Substitutions in a minibinder against a Nosocomiicoccus DUF5067 protein

A leucine on a short helix, flanked by a threonine and an aspartate, offers a hydrophobic foothold in a largely polar and acidic site. The site belongs to the target, a DUF5067 domain-containing protein from Nosocomiicoccus, of which the sequence here may be a single domain.

Target sequence: MNLKHLLAATAASTLLLTACNQDDSAETEEPIENAETEEAKEAEATEVKVSEDELKDSIEFDGEYGHYVITRIDTIDIPPTDLDKEAAEDAGEEASDSPAVVIEFDFTNKSNSPTSASEAFALDLAVRQFNESGMIPTDNLTLDIPEDSTYHKNVNDASETVQTDESSKAVVAYGPIDSEENDINIQSREDESLLNLLLKFNE

Starting minibinder, 75 residues: MKTLTEQLKELYEELFRRAREAIKAGRDPEIVVEAEPELFNALQKLAHFVTPYGFEGVLYRNERGLLVIEVRRAQ

The two are predicted to dock like this:
């Protein structure tokens, strides 16, 4: 087992669980020297138009765990699951749809162990929101992509492990987002200056 | 017959319900689960859904390359 892979997986998982809150990964894992800051510094961003159409120019990124060729960035509305409805009832609320960023990409596993595209994406990249109060994380909603969505076809592939140096098609979904109130970015986790996409929504 | 995605959703729903049942009974949900890496999306979803009940799910890989989720009381 790759020790570096273990630490990165724990950090990504803890960050997703507490991403809108404090980073508490130090109690559940060996300390990570360079935890992400709560407020990610805005690096120079590349603007990318969100649409149902394939990108005219794919976006290539080499991360620690994978090589990614992003071919489409769109949004979908994800209806609440039974779990979402149960949580809302416990809070005395109505469950609502989750607007989400959906990202299609070609994935190549660059780690030393069998790794899924969705795990590698979570370790190398993040979908984040920013407003005057700071960074607002998103949740992984990939399994909740509706079965009747054209994006559903690659959900299973994104979950299956890919051997080192092998490739697959993949999709991930992250949300809920609020594109009217927040800037929405896809950023590299290790160093935001390596990839920082500012998503532009039409109207 | 169920797809892989449906099987993964049923697994995380079962783990969530176990946590919720323990909480309602006044017990801590001492959930420690080892899983194949294909369950990453399901386990990450579970980690998110225990938060409203005052718990956190911590997800990592162990020395055997299996995914581990530990659900424990949040600080």
């Amino acid at each position: 087992m790759n020790l570096k892979h273990l630490l990165a997986a724990t950090a990504a998982s803890t960050l997703l669980l507490t991403a809108c809150n404090q980073d508490d990964s130090a109690e559940t894992e060996e300390p990570i020297e360079n935890a992400e800051t709560e407020e990610a510094k805005e690096a120079e961003a590349t603007e990318v138009k969100v649409s149902e159409d394939e990108l005219k120019d794919s976006i290539e990124f080499d991360g620690e765990y994978g090589h990614y060729v992003i071919t489409r960035i769109d949004t979908i509305d994800i209806p609440p699951t039974d779990l979402d409805k149960e949580a809302a009832e416990d809070a005395g609320e109505e469950a609502s749809d989750s607007p989400a960023v959906v990202i299609e990409f070609d994935f190549t596993n660059k780690s030393n162990s069998p790794t899924s595209a969705s795990e590698a994406f979570a370790l190398d990249l993040a979908v984040r929101q920013f407003n005057e109060s700071g960074m607002i994380p998103t949740d992984n909603l990939t399994l909740d992509i509706p079965e009747d969505s054209t994006y559903h076809k690659n959900v299973n592939d994104a979950s299956e492990t890919v051997q080192t140096d092998e490739s697959s098609k993949a999709v991930v979904a992250y949300g809920p987002i609020d594109s009217e109130e927040n800037d929405i970015n896809i950023q590299s986790r290790e160093d935001e200056s390596l990839l920082n996409l500012l998503l532009k929504f039409n109207e | 017959m169920k797809t892989l995605t449906e099987q993964l959703k049923e697994l995380y729903e079962e783990l969530f319900r176990r946590a919720r049942e323990a909480i309602k009974a006044g017990r801590d949900p001492e959930i420690v689960v080892e899983a194949e890496p294909e369950l990453f999306n399901a386990l990450q979803k579970l980690a998110h859904f225990v938060t409203p009940y005052g718990f956190e799910g911590v997800l990592y890989r162990n020395e055997r390359g299996l995914l581990v989720i530990e659900v424990r009381r949040a600080q």

All structures are models, and it is computation, with no experiment, that decides whether a substitution strengthens binding, weakens it or leaves it alone.

That leucine is target Leu143. In the starting model, binder Leu8, Lys9 and Tyr12 from helix 1 and Asn41 from helix 2 gather around it. Each step below alters the parent sequence, meaning the best design so far, and is compared with it.

The first step, L4Y, comes out far behind in the prediction. Binder Leu4, near the start of helix 1, rests against target Glu160, whereas the tyrosine variant cannot be placed on the target with confidence. The larger, rigid ring may not fit here, and leucine stays.

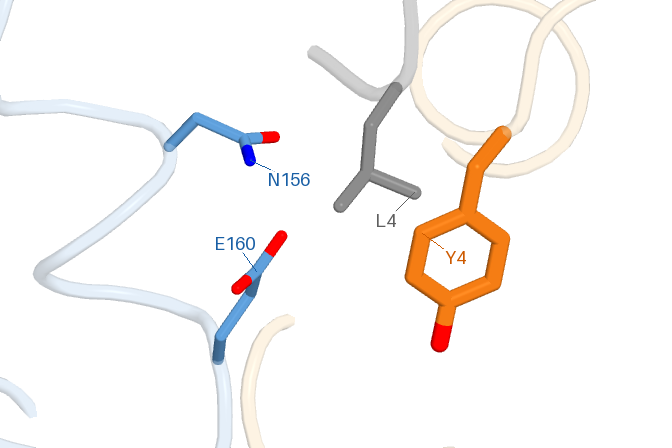
L4Y laid onto the earlier pose, with the old side chain gray, the new one orange, and target Asn156 and Glu160 blue. The close-ups each come from a single predicted structure, whose polar contacts are dashed; only those that persist from model to model count as bonds in the text.

Y60E gives a better predicted binder. Neither tyrosine nor glutamate at this binder loop position holds a steady contact with the target, so although the pose shifts, the contacts do not explain the gain. The variant becomes the parent sequence.

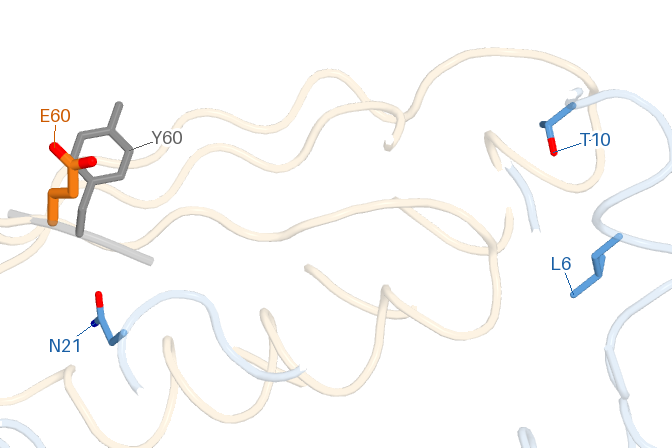
Y60E, shown with target Leu6, Thr10 and Asn21.

The predicted effect of R20L+N41L is positive. In helix 1, binder Arg20 forms salt bridges with target Glu86 and Asp90, while Leu20 has no lasting partner. In helix 2, binder Asn41 hydrogen-bonds to target Ser118, Asn140 and Ser159, while Leu41 lies against target Ser118 and Thr142. The binder also shifts, bringing its Leu4 against target Ser159 and Glu160 and its Thr5 against target Val155.

Polar groups must shed water to pair at an interface, so nonpolar packing can plausibly outweigh lost hydrogen bonds. Neither substitution can be credited alone, and both are carried forward.

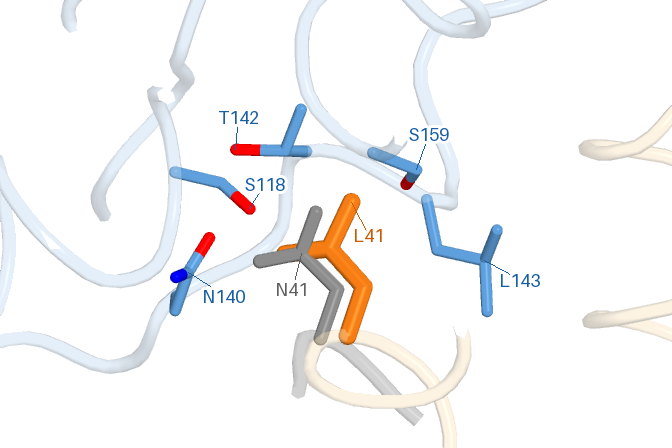
N41L among target Ser118, Asn140, Thr142, Leu143 and Ser159.

F40N is computed to be strongly unfavorable. The ring of binder Phe40, in helix 2, covers target Ser118, Glu119 and Ala122, of which asparagine reaches only Glu119. The pose shifts and adds contacts elsewhere, including a salt bridge from binder Lys24 to target Asp90, but these apparently cannot replace a broad nonpolar face. The parent sequence keeps Phe40.

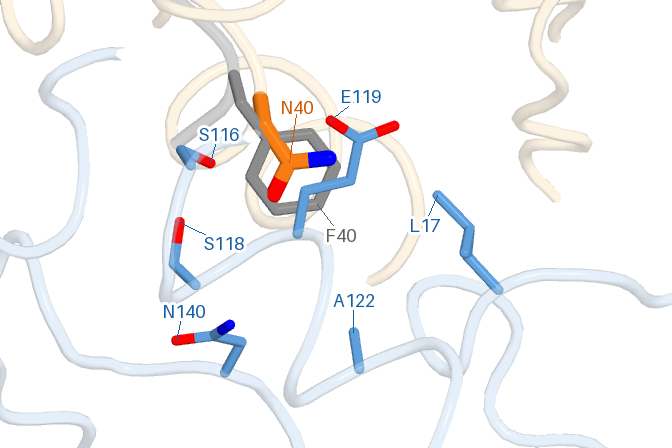
F40N, with target residues including Ser118, Glu119 and Ala122.

With E60P, the design comes out far ahead in the prediction. Binder Glu60 has no regular partner on the target, and proline only grazes target Thr14. In the adjusted pose, binder Phe16 meets target Ala87, binder Lys24 packs and forms a salt bridge with target Asp90, and binder Glu6 no longer sits near the like charge of target Glu147. The contact between binder Thr5 and target Val155 is lost.

Proline restricts the backbone, so it may act by holding the loop in a shape that seats the rest of the binder better. Pro60 enters the parent sequence.

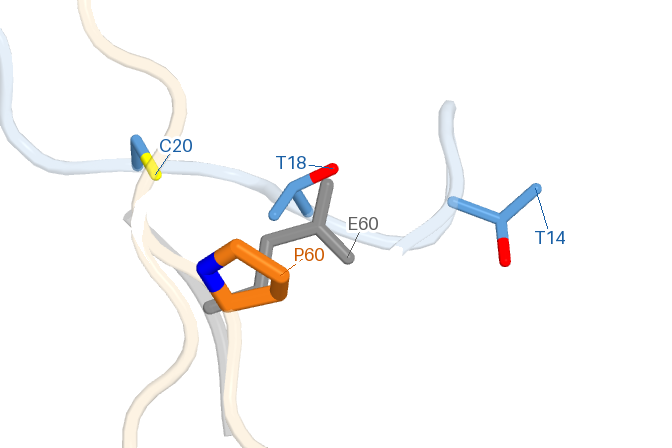
E60P, with the old binder laid onto the new pose, beside target Thr14, Thr18 and Cys20.

G57N makes a much poorer predicted binder. Binder Gly57, in strand 2, has no consistent target contact. Asparagine reaches target Leu16, but binder Phe16, Lys24 and Glu38 lose packing, and binder Glu6 returns toward target Glu147. A side chain here seems to buy a local contact at the expense of the overall fit, and glycine is retained.

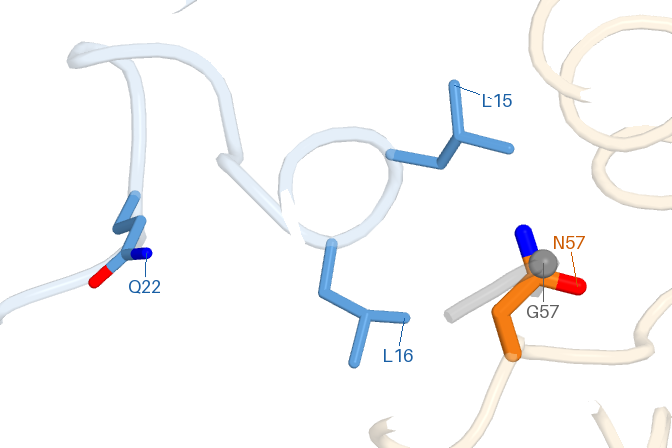
G57N near target Leu15, Leu16 and Gln22.

For V33I+G57Y, the predicted effect is strongly negative. Neither original binder residue, in strands 1 and 2 respectively, engages the target steadily, and the variant yields no reliable pose. A need for glycine at position 57 would agree with the previous step, but the extra bulk at position 33 could also matter. Both substitutions are dropped.

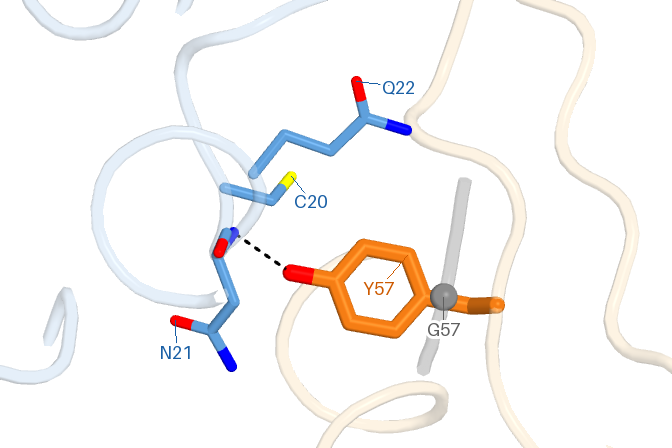
G57Y, shown with target Cys20, Asn21 and Gln22.

K9E falls far behind the parent sequence in the prediction. Binder Lys9 lies along target Leu143, and with glutamate the model finds no dependable placement. The substitution shortens the side chain and reverses its charge near target Asp144 and Glu147, making repulsion a likely cause. Lysine remains.

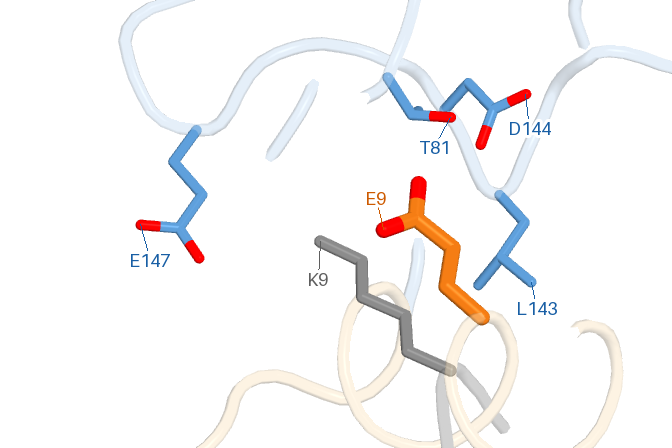
K9E laid onto the earlier pose, with target Thr81, Leu143, Asp144 and Glu147.

L39Y is computed to be unfavorable. Neither side chain at this binder loop position keeps hold of the target, but the pose moves and binder His48 loses its hydrogen bond to target Asp139. The cost is probably indirect, and the substitution is not kept.

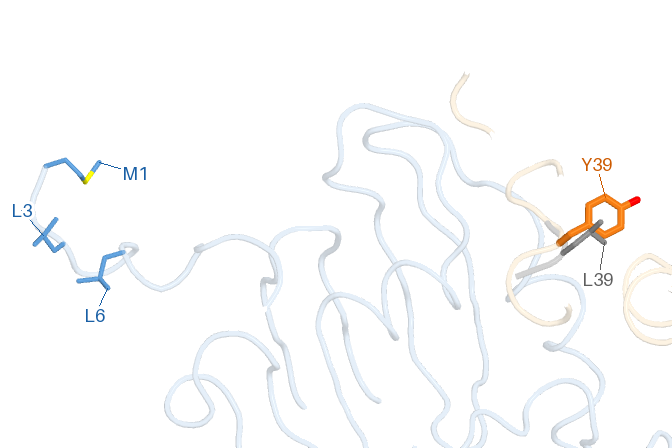
L39Y alongside target Met1, Leu3 and Leu6.

The pair E38N+E70S gives a much poorer predicted binder. Binder Glu38, in the loop before helix 2, sits against target Glu160 and Thr161 and hydrogen-bonds to the latter. Asn38 instead bonds to target Ser116, to the backbone of target Ser159 and, through its own backbone, to target Glu119. Binder position 70, in strand 3, has no steady contact either way.

The new hydrogen bonds belong to a different pose, so they cannot be read as additions to the old interface. The two effects cannot be separated, and neither substitution is adopted.

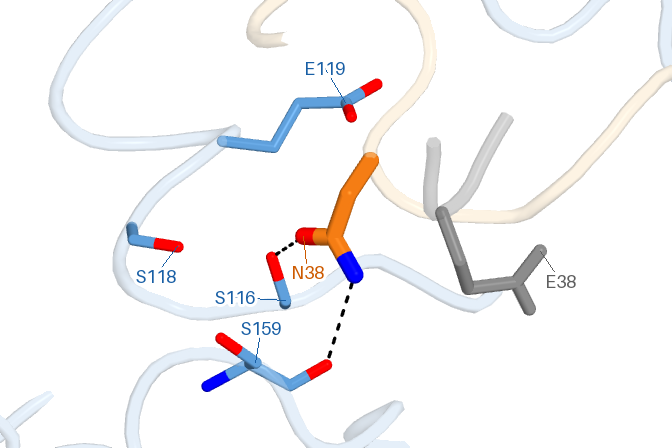
E38N, with the old binder laid onto the new pose, among target Ser116, Ser118, Glu119 and Ser159.

L20H+V33L has a large negative predicted effect. In the current parent sequence, binder Leu20 has come to rest on target Glu86, a contact that histidine does not keep. Binder position 33 stays out of the interface. As the pose shifts, binder Lys24 parts from target Asp90 and binder His48 loses its hydrogen bond to target Asp139. Either substitution could be responsible, and both are set aside.

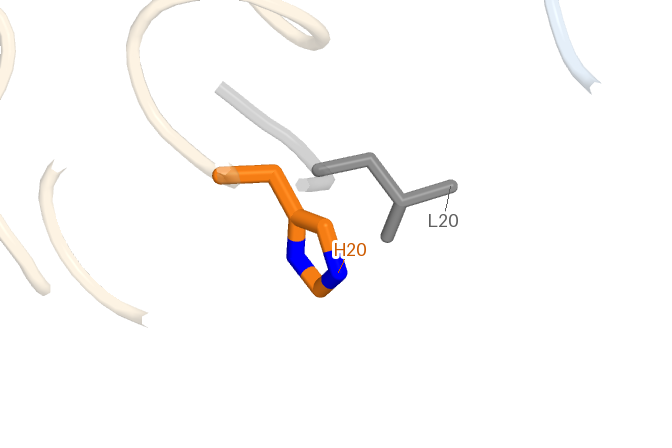
L20H, with the old binder laid onto the new pose and no target residue close enough to draw.

E14M comes out far behind in the prediction. Binder Glu14, in helix 1, has no stable target partner, whereas methionine touches target Leu7. The shifted pose also adds a hydrogen bond from binder Arg61 to target Thr115. These gains leave the result unexplained, a reminder that added contacts need not improve a design. Glu14 stays.

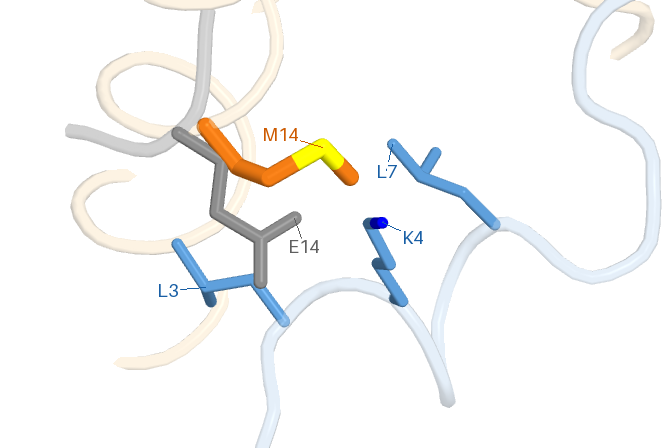
E14M near target Leu3, Lys4 and Leu7.

At the neighboring position, E13L is computed to be highly unfavorable. Glutamate and leucine both lean on target Leu83, so the visible differences lie elsewhere. Binder Phe16 and Lys24 lose their packing on target Ala87 and Asp90, and binder His48 loses a hydrogen bond to the backbone of target Asn140. Leucine may seat helix 1 less well despite its hydrophobic partner. The parent sequence is unchanged.

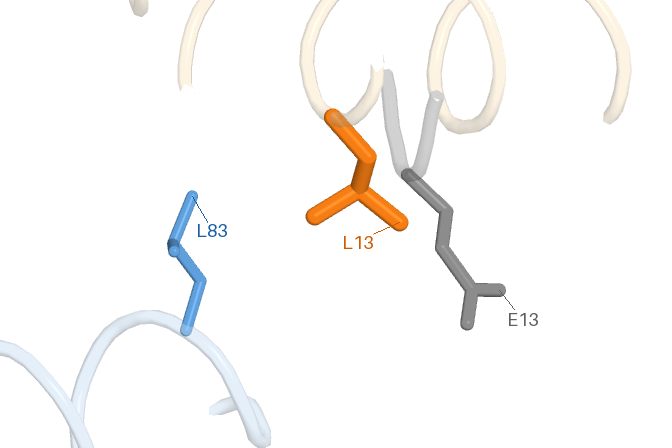
E13L beside target Leu83.

K24R+F55M produces a far poorer predicted binder. Arginine preserves the charge of binder Lys24 but neither its salt bridge nor its packing with target Asp90. Binder position 55, in strand 2, makes no persistent contact before or after, and binder Phe16 slips off target Ala87. Arginine may fit badly, or methionine may alter the binder's own packing. Neither is carried forward.

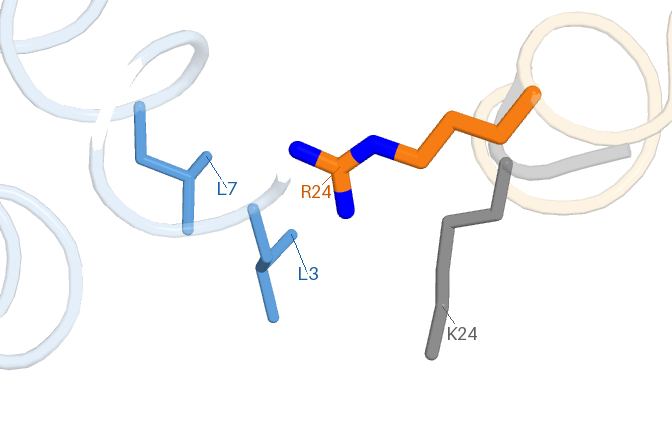
K24R, with the old binder laid onto the new pose, shown with target Leu3 and Leu7.

The predicted effect of L41Y is strongly negative. Binder Leu41 fits against target Ser118 and Thr142, while the tyrosine variant has no trustworthy pose. Since asparagine and leucine are both accommodated here, the space is probably too tight for an aromatic ring. Leu41 is kept.

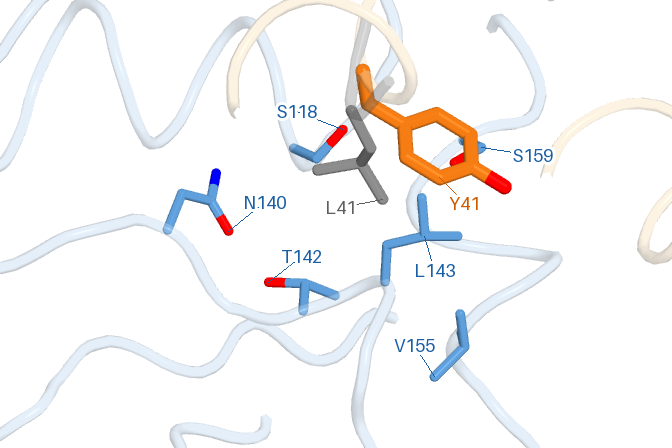
L41Y laid onto the earlier pose, with target residues including Ser118, Thr142 and Leu143.

L8R puts the design far behind in the prediction. Binder Leu8 presses against target Leu143, and with arginine no convincing complex emerges. A long, charged side chain is probably hard to bury against that leucine, even on an acidic target. The substitution is discarded.

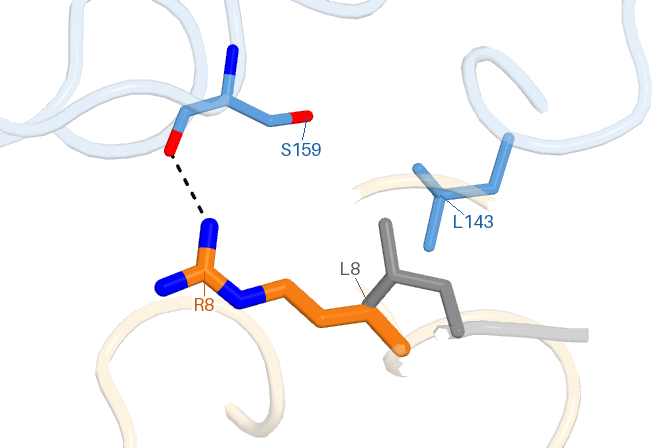
L8R, shown with target Leu143 and Ser159.

F40R is computed to be very unfavorable. Binder Phe40 spans target Ser118, Glu119 and Ala122. Arginine could in principle pair with the glutamate, yet the variant cannot be positioned reliably. Together with F40N, this suggests that the patch favors a flat, nonpolar cover over a polar or charged partner. Phenylalanine remains.

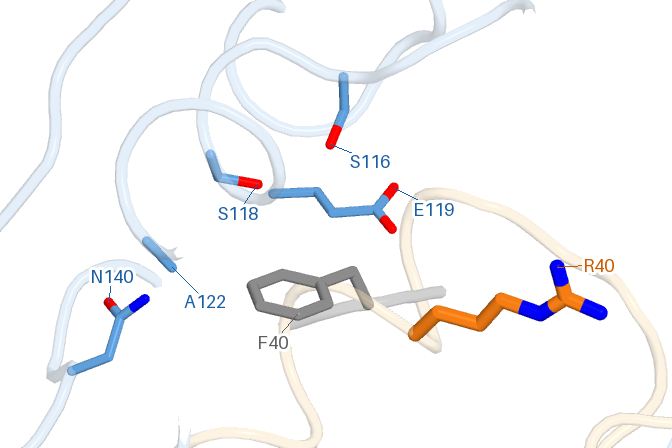
F40R laid onto the earlier pose, with target residues including Ser118, Glu119 and Ala122.

L8N comes out ahead in the prediction. Asparagine keeps the contact that binder Leu8 makes with target Leu143. With a shift in pose, the backbone of binder Leu4 gains a hydrogen bond to target Asn156, and binder Pro52 meets target Leu7. Read alongside L8R, this suggests that modest size and a lack of charge matter more here than hydrophobicity. Asn8 joins the parent sequence.

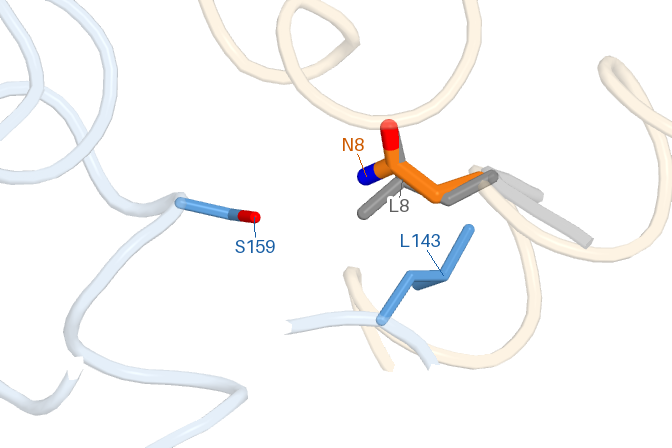
L8N, shown with target Leu143 and Ser159.

The best design of the series is therefore L8N+R20L+N41L+Y60P relative to the start, with position 60 passing through glutamate. It is a far better predicted binder than the starting design, and its interface is modelled with confidence.

Final sequence: MKTLTEQNKELYEELFRRALEAIKAGRDPEIVVEAEPELFLALQKLAHFVTPYGFEGVLPRNERGLLVIEVRRAQ

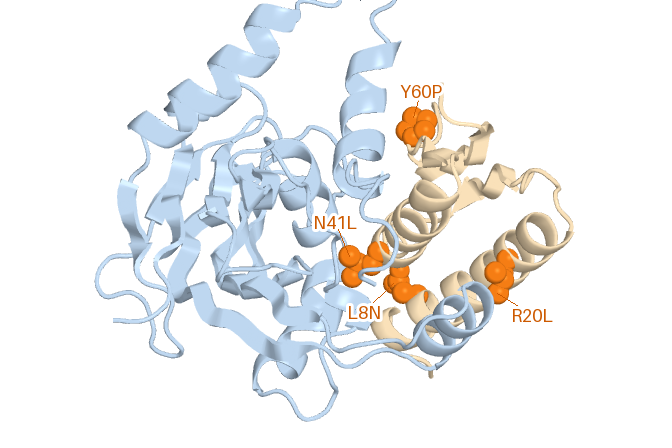
The whole final complex, with the target pale blue, the binder pale orange and the side chains that differ from the start as orange spheres.

The predictions favor a binder that surrounds target Leu143 with closely fitted side chains: a compact, neutral asparagine at position 8, lysine at 9 and leucine at 41, the last introduced only together with Leu20. Beside them, binder Phe40 supplies an aromatic face for target Ser118, Glu119 and Ala122. At one end of the interface, binder Leu4 and Glu38 hold the target segment from Asn156 to Thr161. At the other, binder Glu13, Phe16, Arg17, Leu20 and Lys24 follow the target helix from Leu83 to Asp90. Binder Gln44, Lys45, His48 and Arg61 add polar links to target Asn140, Asp144, Asp139 and Glu119 respectively, although no substitution tests them.

Outside the main contacts, the predictions favor proline at binder position 60, glycine at 57, glutamate at 14 and leucine at 39. They disfavor tyrosine at 4 or 41, arginine at 8, a negative charge at 9, leucine at 13, and polar or charged replacements at 40. They also weigh against new peripheral contacts that come at the cost of those already made by the two helices.